The starting design is a 71-residue minibinder whose two helices lie against a DUF465 domain-containing protein from Methylobacteriaceae. The target sequence shown may be one domain of that protein.

Target sequence: MRTVSNEPHAGPLGTADPEEAAFLALHAEREEIERSLALAQVRQRFGQDDEEIERARAEERELLLSLDRLMTRIRAAEYKRQPGARRW

Starting design: MKKLTKKQLKDFRKEFENKVDYYINYYENNPDEISEIYVRSAFETLIDMLEYILKQLIKDLKEELKKKKKQ

Predicted starting complex, target first:
């Protein structure tokens, strides 16, 4: 079953630019990691047994490492996109 | 194995409300294409949190019903 449709804007907002699309994809990946992180934190706080809690704690550690690496990529992409530096 | 207590449910509600406030503040400060992605992720995240708690409550209720049938 498909998840909720991500109805992309295809109109005049002009997201056909490959550089912009790649930057938005990096942020979509970030939000997915943050979603998984939030759930891991809920499992840690409200989990029913110690094994679940420890698995969630381990998952949180892995997600934080992944997020750190992704944020490095995002910062690099932001530097290349600096519109003020490249007005024209 | 632990059952969810009333205190834990109160704490969850507070955490859920804090998460909603975080997303509202983020959206208000970033009304653009990145915010569109973030709004979708926010709904997914909030649903995941609720689903987890609901599954735990249903499990707790099923265990209570099994005990009453045994009596």

The binder's second helix makes most of the contacts. Near its beginning, I34, I37 and Y38 cover the target from F23 to E31. In the middle, E44 and D48 form salt bridges with the target's R35, and farther along Y52 rests on the target's L39, V42, R43 and F46. The binder's first helix also reaches the target's R45 and F46.

All structures and outcomes here are computed, and none is measured in an assay. Each step makes one or two swaps in the running best and is compared with it.

## Step 1: F12W and E36L

The swaps F12W and E36L are likely neutral for binding, relative to the running best. In the first helix, tryptophan lies against the target's F46 as phenylalanine did, so the larger ring finds no new partner. Binder position 36 has no lasting contact as either residue. Neither swap is kept.

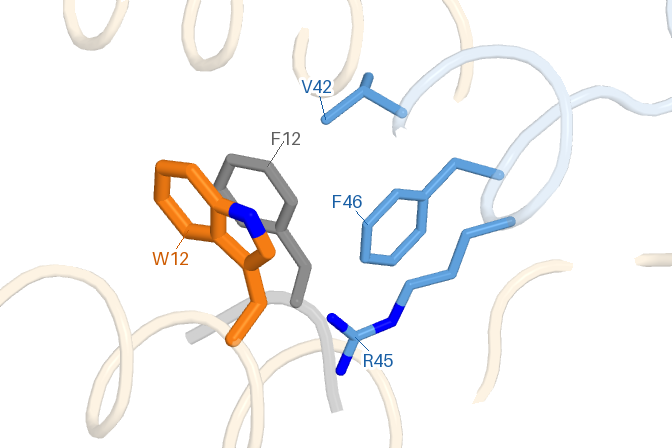
F12W is shown near the target's V42, R45 and F46, with the old side chain gray, the new one orange and target residues blue. In every panel, a dashed line is a polar contact in that particular model; a bond that most other predictions lack is treated as absent in the text.

## Step 2: D48S and Y52A

D48S with Y52A is predicted to weaken binding greatly. The variant can no longer be placed reliably on the target. Serine lacks the charge that paired binder D48 with the target's R35. Alanine has neither the ring that covered the target's L39, V42, R43 and F46 nor the hydroxyl to hydrogen-bond with its E52. Either loss could matter, and both swaps are dropped.

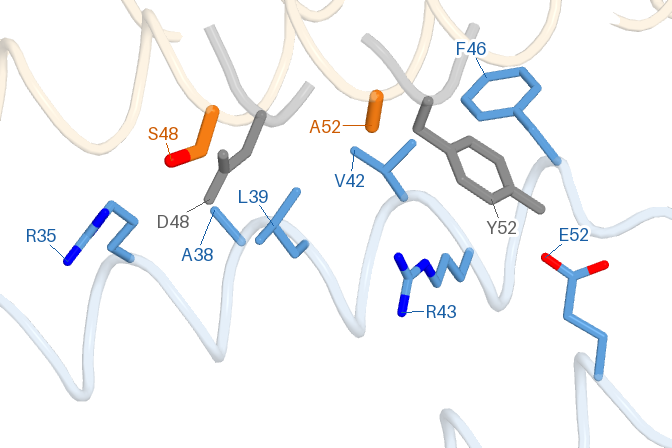
Y52A and D48S are shown with the target's R35, L39, V42, R43, F46 and E52.

## Step 3: Y52Q and D60H

The predicted outcome of Y52Q and D60H is a large loss of binding. Again the pose is uncertain. Binder D60 only grazed the target's Q48, so the broad contact of Y52 is the likelier loss, though the pair does not prove it. Glutamine can hydrogen-bond but offers little nonpolar surface. The starting design remains the running best.

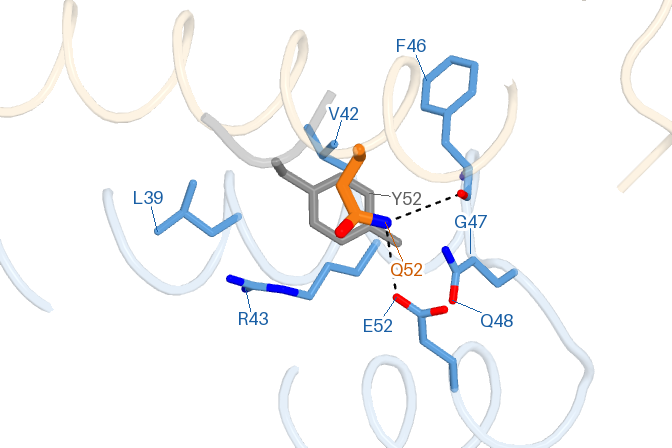
Y52Q is shown with the target's L39, V42, R43, F46 and E52.

## Step 4: Y52D and Q56H

Y52D and Q56H together are expected to leave binding about the same. Aspartate gives up most of the tyrosine's packing and sits near the target's like-charged E52, but it still touches L39 and forms a salt bridge with R43. Binder H56 stays against the target's Q48 and hydrogen-bonds to the backbone of F46. These polar contacts may compensate for the missing ring. The swaps are not kept.

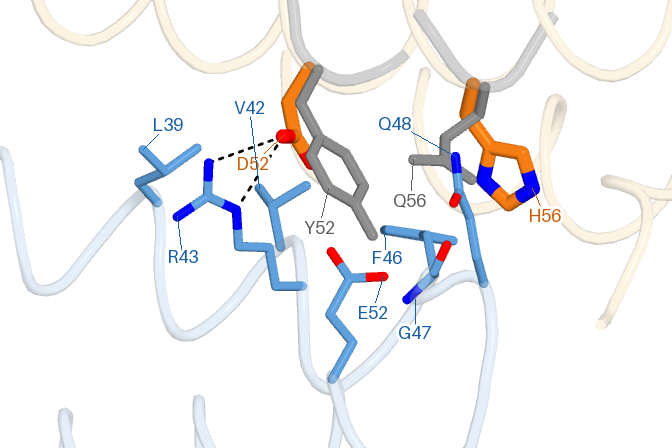
Y52D and Q56H are shown with the target's L39, R43, F46, Q48 and E52.

## Step 5: Y23K and Y26K

Y23K with Y26K is predicted to strengthen binding. These first-helix tyrosines did little at the interface: Y23 had no lasting contact, and Y26 only brushed the target's R30. Each lysine forms salt bridges with the target's E31 and E34, and binder Y22 now leans on E34 too. Matching this acidic patch apparently outweighs placing K26 near the target's positive R30. Both swaps enter the running best.

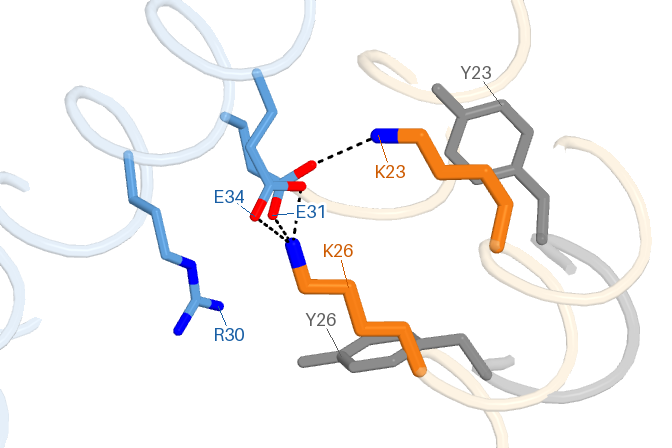
Y23K and Y26K are shown with the target's R30, E31 and E34.

## Step 6: M49W

The computed outcome of M49W is a large loss of binding. The methionine, in the second helix, lay against the target's V42. Tryptophan keeps that contact, adds packing on A38 and hydrogen-bonds to its backbone. Elsewhere, however, binder D11 leaves the target's F46 and binder Y22 leaves E34. The bulky ring may gain local contacts by displacing the first helix. M49 stays.

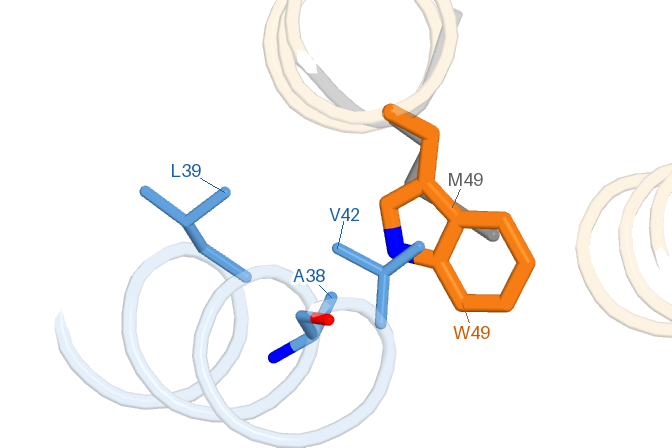
M49W is shown with the target's A38, L39 and V42.

## Step 7: K2R and Y38I

K2R and Y38I are likely very detrimental to binding, relative to the running best. No dependable pose emerges. Binder K2, in the N-terminal loop, used its backbone to hydrogen-bond with the target's Q48, which arginine could also do. Binder Y38 hydrogen-bonded to the target's H27 and R30 and lay against R30 and E31. Isoleucine's side chain cannot make those hydrogen bonds. Both swaps are discarded.

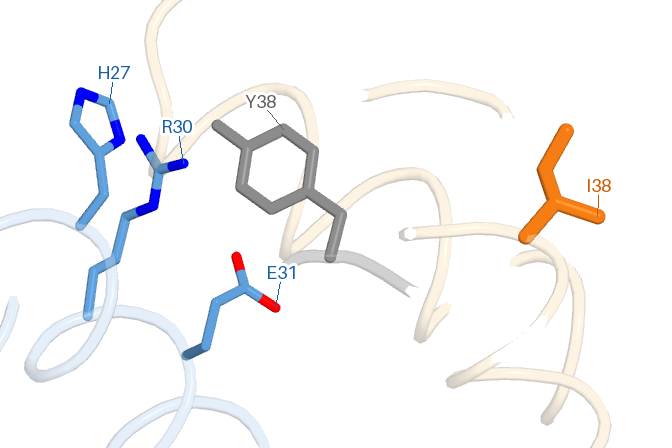
Y38I is shown with the target's H27, R30 and E31, with the variant laid onto the earlier design's pose.

## Step 8: E15W and T45M

E15W with T45M is predicted to weaken binding. Binder E15 formed a salt bridge with the target's R45, whereas tryptophan lies against Q41 and V42. Binder M45 keeps the threonine's contact with the target's R35 and extends to A38, while binder F12 loses V42. The added packing may not repay the lost charge pair, although neither swap is tested alone. The running best is unchanged.

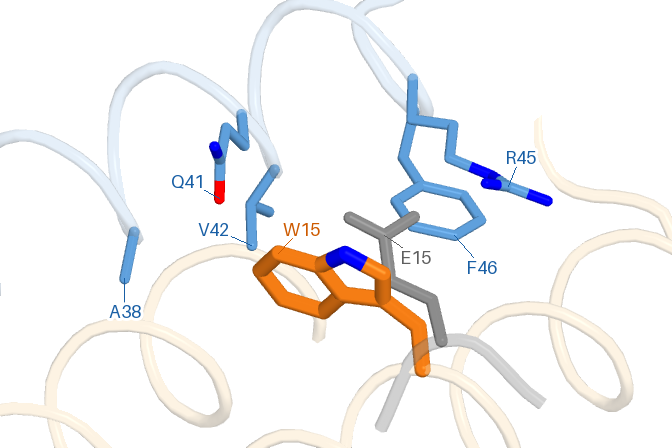
E15W is shown with the target's Q41, V42, R45 and F46.

## Step 9: Q8Y and E33R

The modelled outcome of Q8Y and E33R is a large loss of binding. Binder E33 sat near the target's like-charged E20 and paired with its R81. Arginine instead pairs with E20 and touches L24. Binder Y8 meets the target's F46 as glutamine did, but binder F12 loses V42 and F46, and K2 loses its bond to the target's Q48. The new ring may crowd this end, or the R81 bridge may matter. Neither swap is kept.

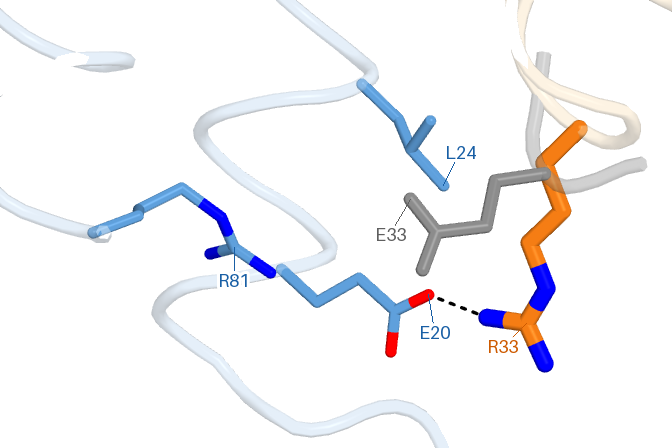
E33R is shown with the target's E20, L24 and R81.

## Step 10: Y38I

Y38I alone is expected to be very detrimental to binding. As in step 7, the binder has no reliable placement, so K2R is not needed to produce that result. In this running best, the tyrosine's hydrogen bonds to the target's H27 and R30 may help fix the pose. Y38 is retained.

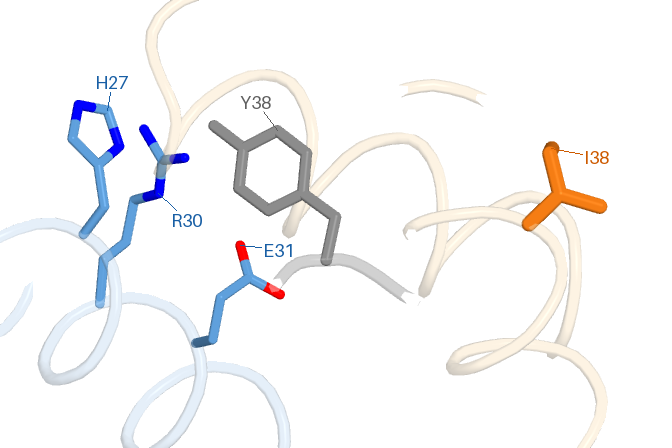
Y38I, laid onto the earlier design's pose, is shown beside the target's H27, R30 and E31.

## Step 11: M49Y and Y52M

M49Y with Y52M is predicted to weaken binding sharply. The pose is unresolved. A bulky ring replaces the methionine facing the target's V42, which may cause crowding, as suspected for M49W. At binder position 52, methionine lacks both the flat ring and the hydroxyl that reaches the target's E52. The two effects cannot be separated, and both swaps are dropped.

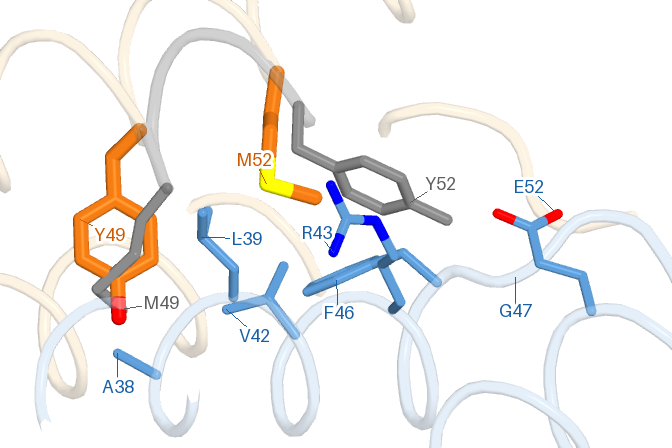
M49Y and Y52M are shown with the target's A38, L39, V42, R43, F46 and E52.

## Step 12: M1Q and Q8D

The predicted outcome of M1Q and Q8D is a gain in binding. Binder M1 had no lasting contact in the running best, whereas Q1 makes a backbone-to-backbone hydrogen bond with the target's Q48. Binder D8 still touches the target's F46, and its charge may suit the nearby R45, though it forms no salt bridge. Farther away, binder I37 gains contact with the target's H27. The credit belongs to the pair, and both are carried forward.

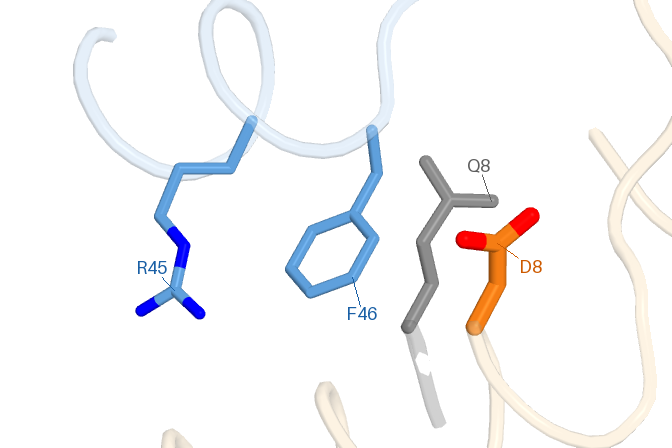
Q8D is shown with the target's R45 and F46.

## Step 13: K2L and Y52F

K2L and Y52F are likely detrimental to binding, relative to the running best. Binder L2 loses the backbone hydrogen bonds that K2 made with the target's Q48. Binder F52 still covers the target's V42, R43 and F46, but it loses L39 and, lacking a hydroxyl, the bond to E52. The ring preserves much of the packing, so the missing hydrogen bonds at either site may explain the decline. Neither swap is kept.

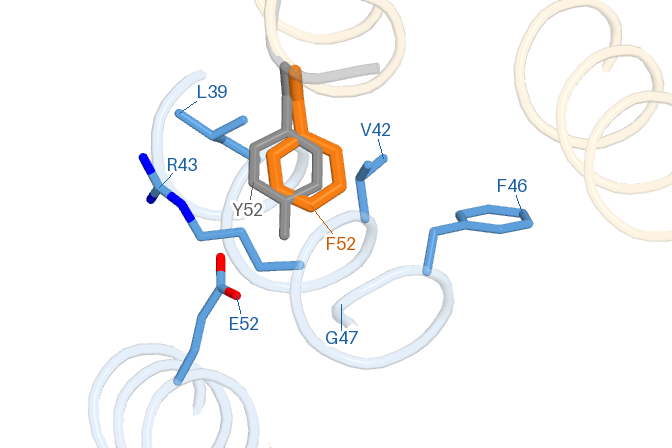
Y52F is shown with the target's L39, V42, R43, F46 and E52.

## Step 14: L4D and Y52L

L4D with Y52L is predicted to weaken binding greatly. The complex has no trustworthy pose. Both original residues lay against the target's F46, L4 from the binder's loop and Y52 from its second helix. Aspartate replaces a nonpolar contact with a charge, and leucine offers neither tyrosine's hydrogen bond nor the salt bridge seen with D52. Both swaps are discarded.

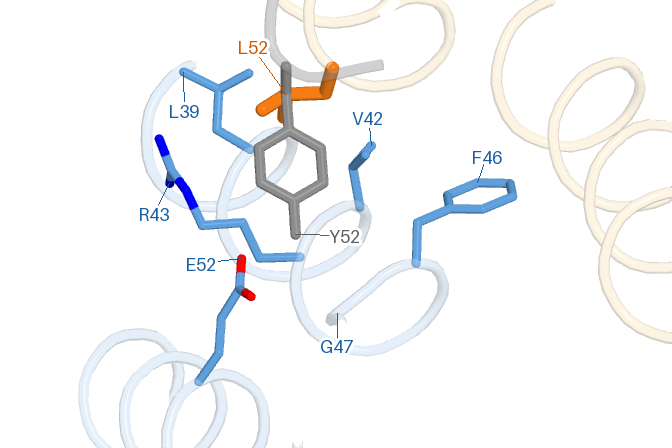
Y52L is shown with the target's L39, V42, R43, F46 and E52.

## Step 15: Q1I and Y38K

The computed outcome of Q1I and Y38K is a large loss of binding. Binder I1 touches the target's Q48 without the backbone hydrogen bond. Binder K38 still lies against the target's E31, but replaces a hydrogen bond to R30 with a nearby like charge. Binder K26 also loses its salt bridge to E31. Too much positive charge around R30 is a plausible cause, though Q1I may contribute. The running best stands.

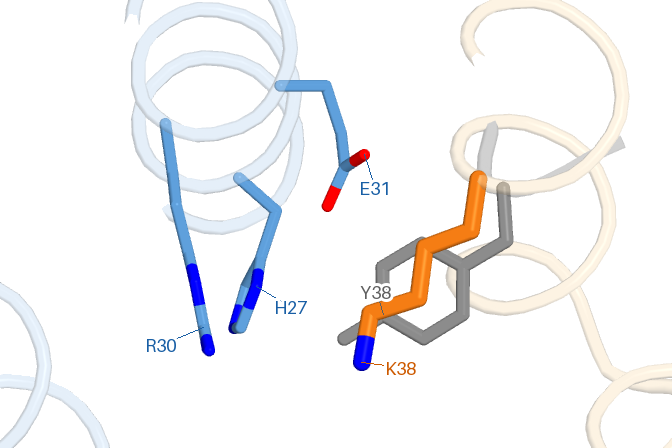
Y38K is shown with the target's H27, R30 and E31.

## Step 16: E63Q

E63Q is expected to be neutral for binding. This position, late in the binder's second helix, has no lasting target contact as either residue, so removing its charge plausibly matters little. The swap is not kept.

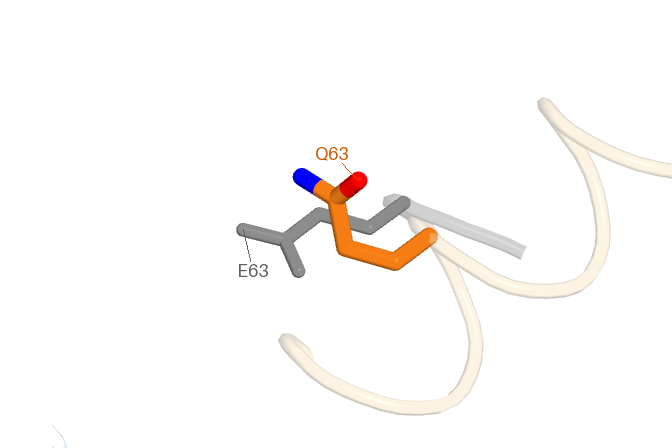
E63Q is shown, with no target residue close enough to be drawn.

## Step 17: Y38I

Y38I, now made alongside Q1 and D8, is predicted to strengthen binding. In this running best, the tyrosine hydrogen-bonds to the target's R30 but no longer to H27. Isoleucine gives up the R30 bond and keeps the packing on E31, while binder S41 gains a hydrogen bond to the backbone of E31. That bond also appeared with Y38K, so it cannot be the whole explanation. The distant swaps of step 12 may have made the tyrosine dispensable, but the contacts do not establish why the result reverses that of step 10. The swap is kept.

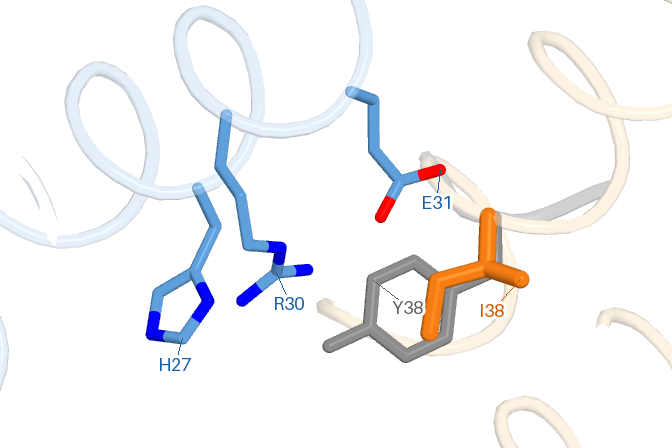
Y38I is shown with the target's H27, R30 and E31.

## The final design

The design from step 17 is the overall best, carrying M1Q, Q8D, Y23K, Y26K and Y38I. Its interface is confidently modelled, and its predicted binding is far better than that of the starting design.

Final design: QKKLTKKDLKDFRKEFENKVDYKINKYENNPDEISEIIVRSAFETLIDMLEYILKQLIKDLKEELKKKKKQ

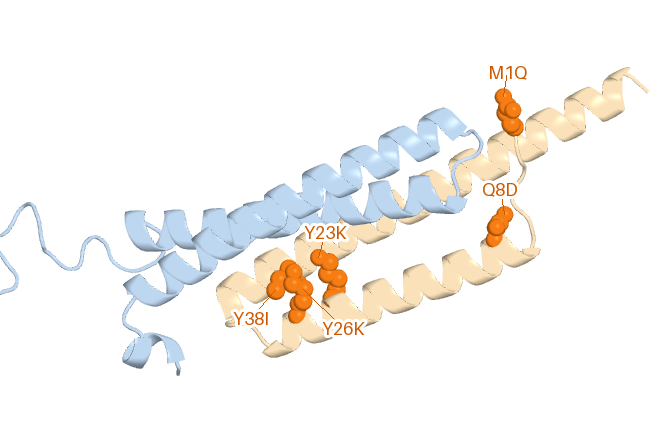
The whole final complex is shown with the target pale blue, the binder pale orange and the side chains that differ from the start as orange spheres.

The predictions favor a binder that matches the charges along the target's helix: lysines at binder positions 23 and 26 for the target's E31 and E34, acids at 44 and 48 for R35, and an acid in the first helix for R45. They also favor nonpolar cover at both ends. Binder I34 and I37 lie on the target's L24, H27 and A28, while binder L4, F12, M49, Y52 and I53 surround V42 and F46. The binder's N-terminal backbone adds hydrogen bonds to the target's Q48.

Tyrosine is the preferred residue at binder position 52, combining broad packing with a bond to the target's E52. That position is never changed alone, and only aspartate, accompanied by H56, holds level. Isoleucine is favored at binder position 38 only with Q1 and D8 present. The predictions argue against a bulky ring at binder position 49. Less firmly, because the evidence comes from paired swaps, they discourage lysine at 38, large rings at 8 and 15, and changes that detach the N-terminal loop.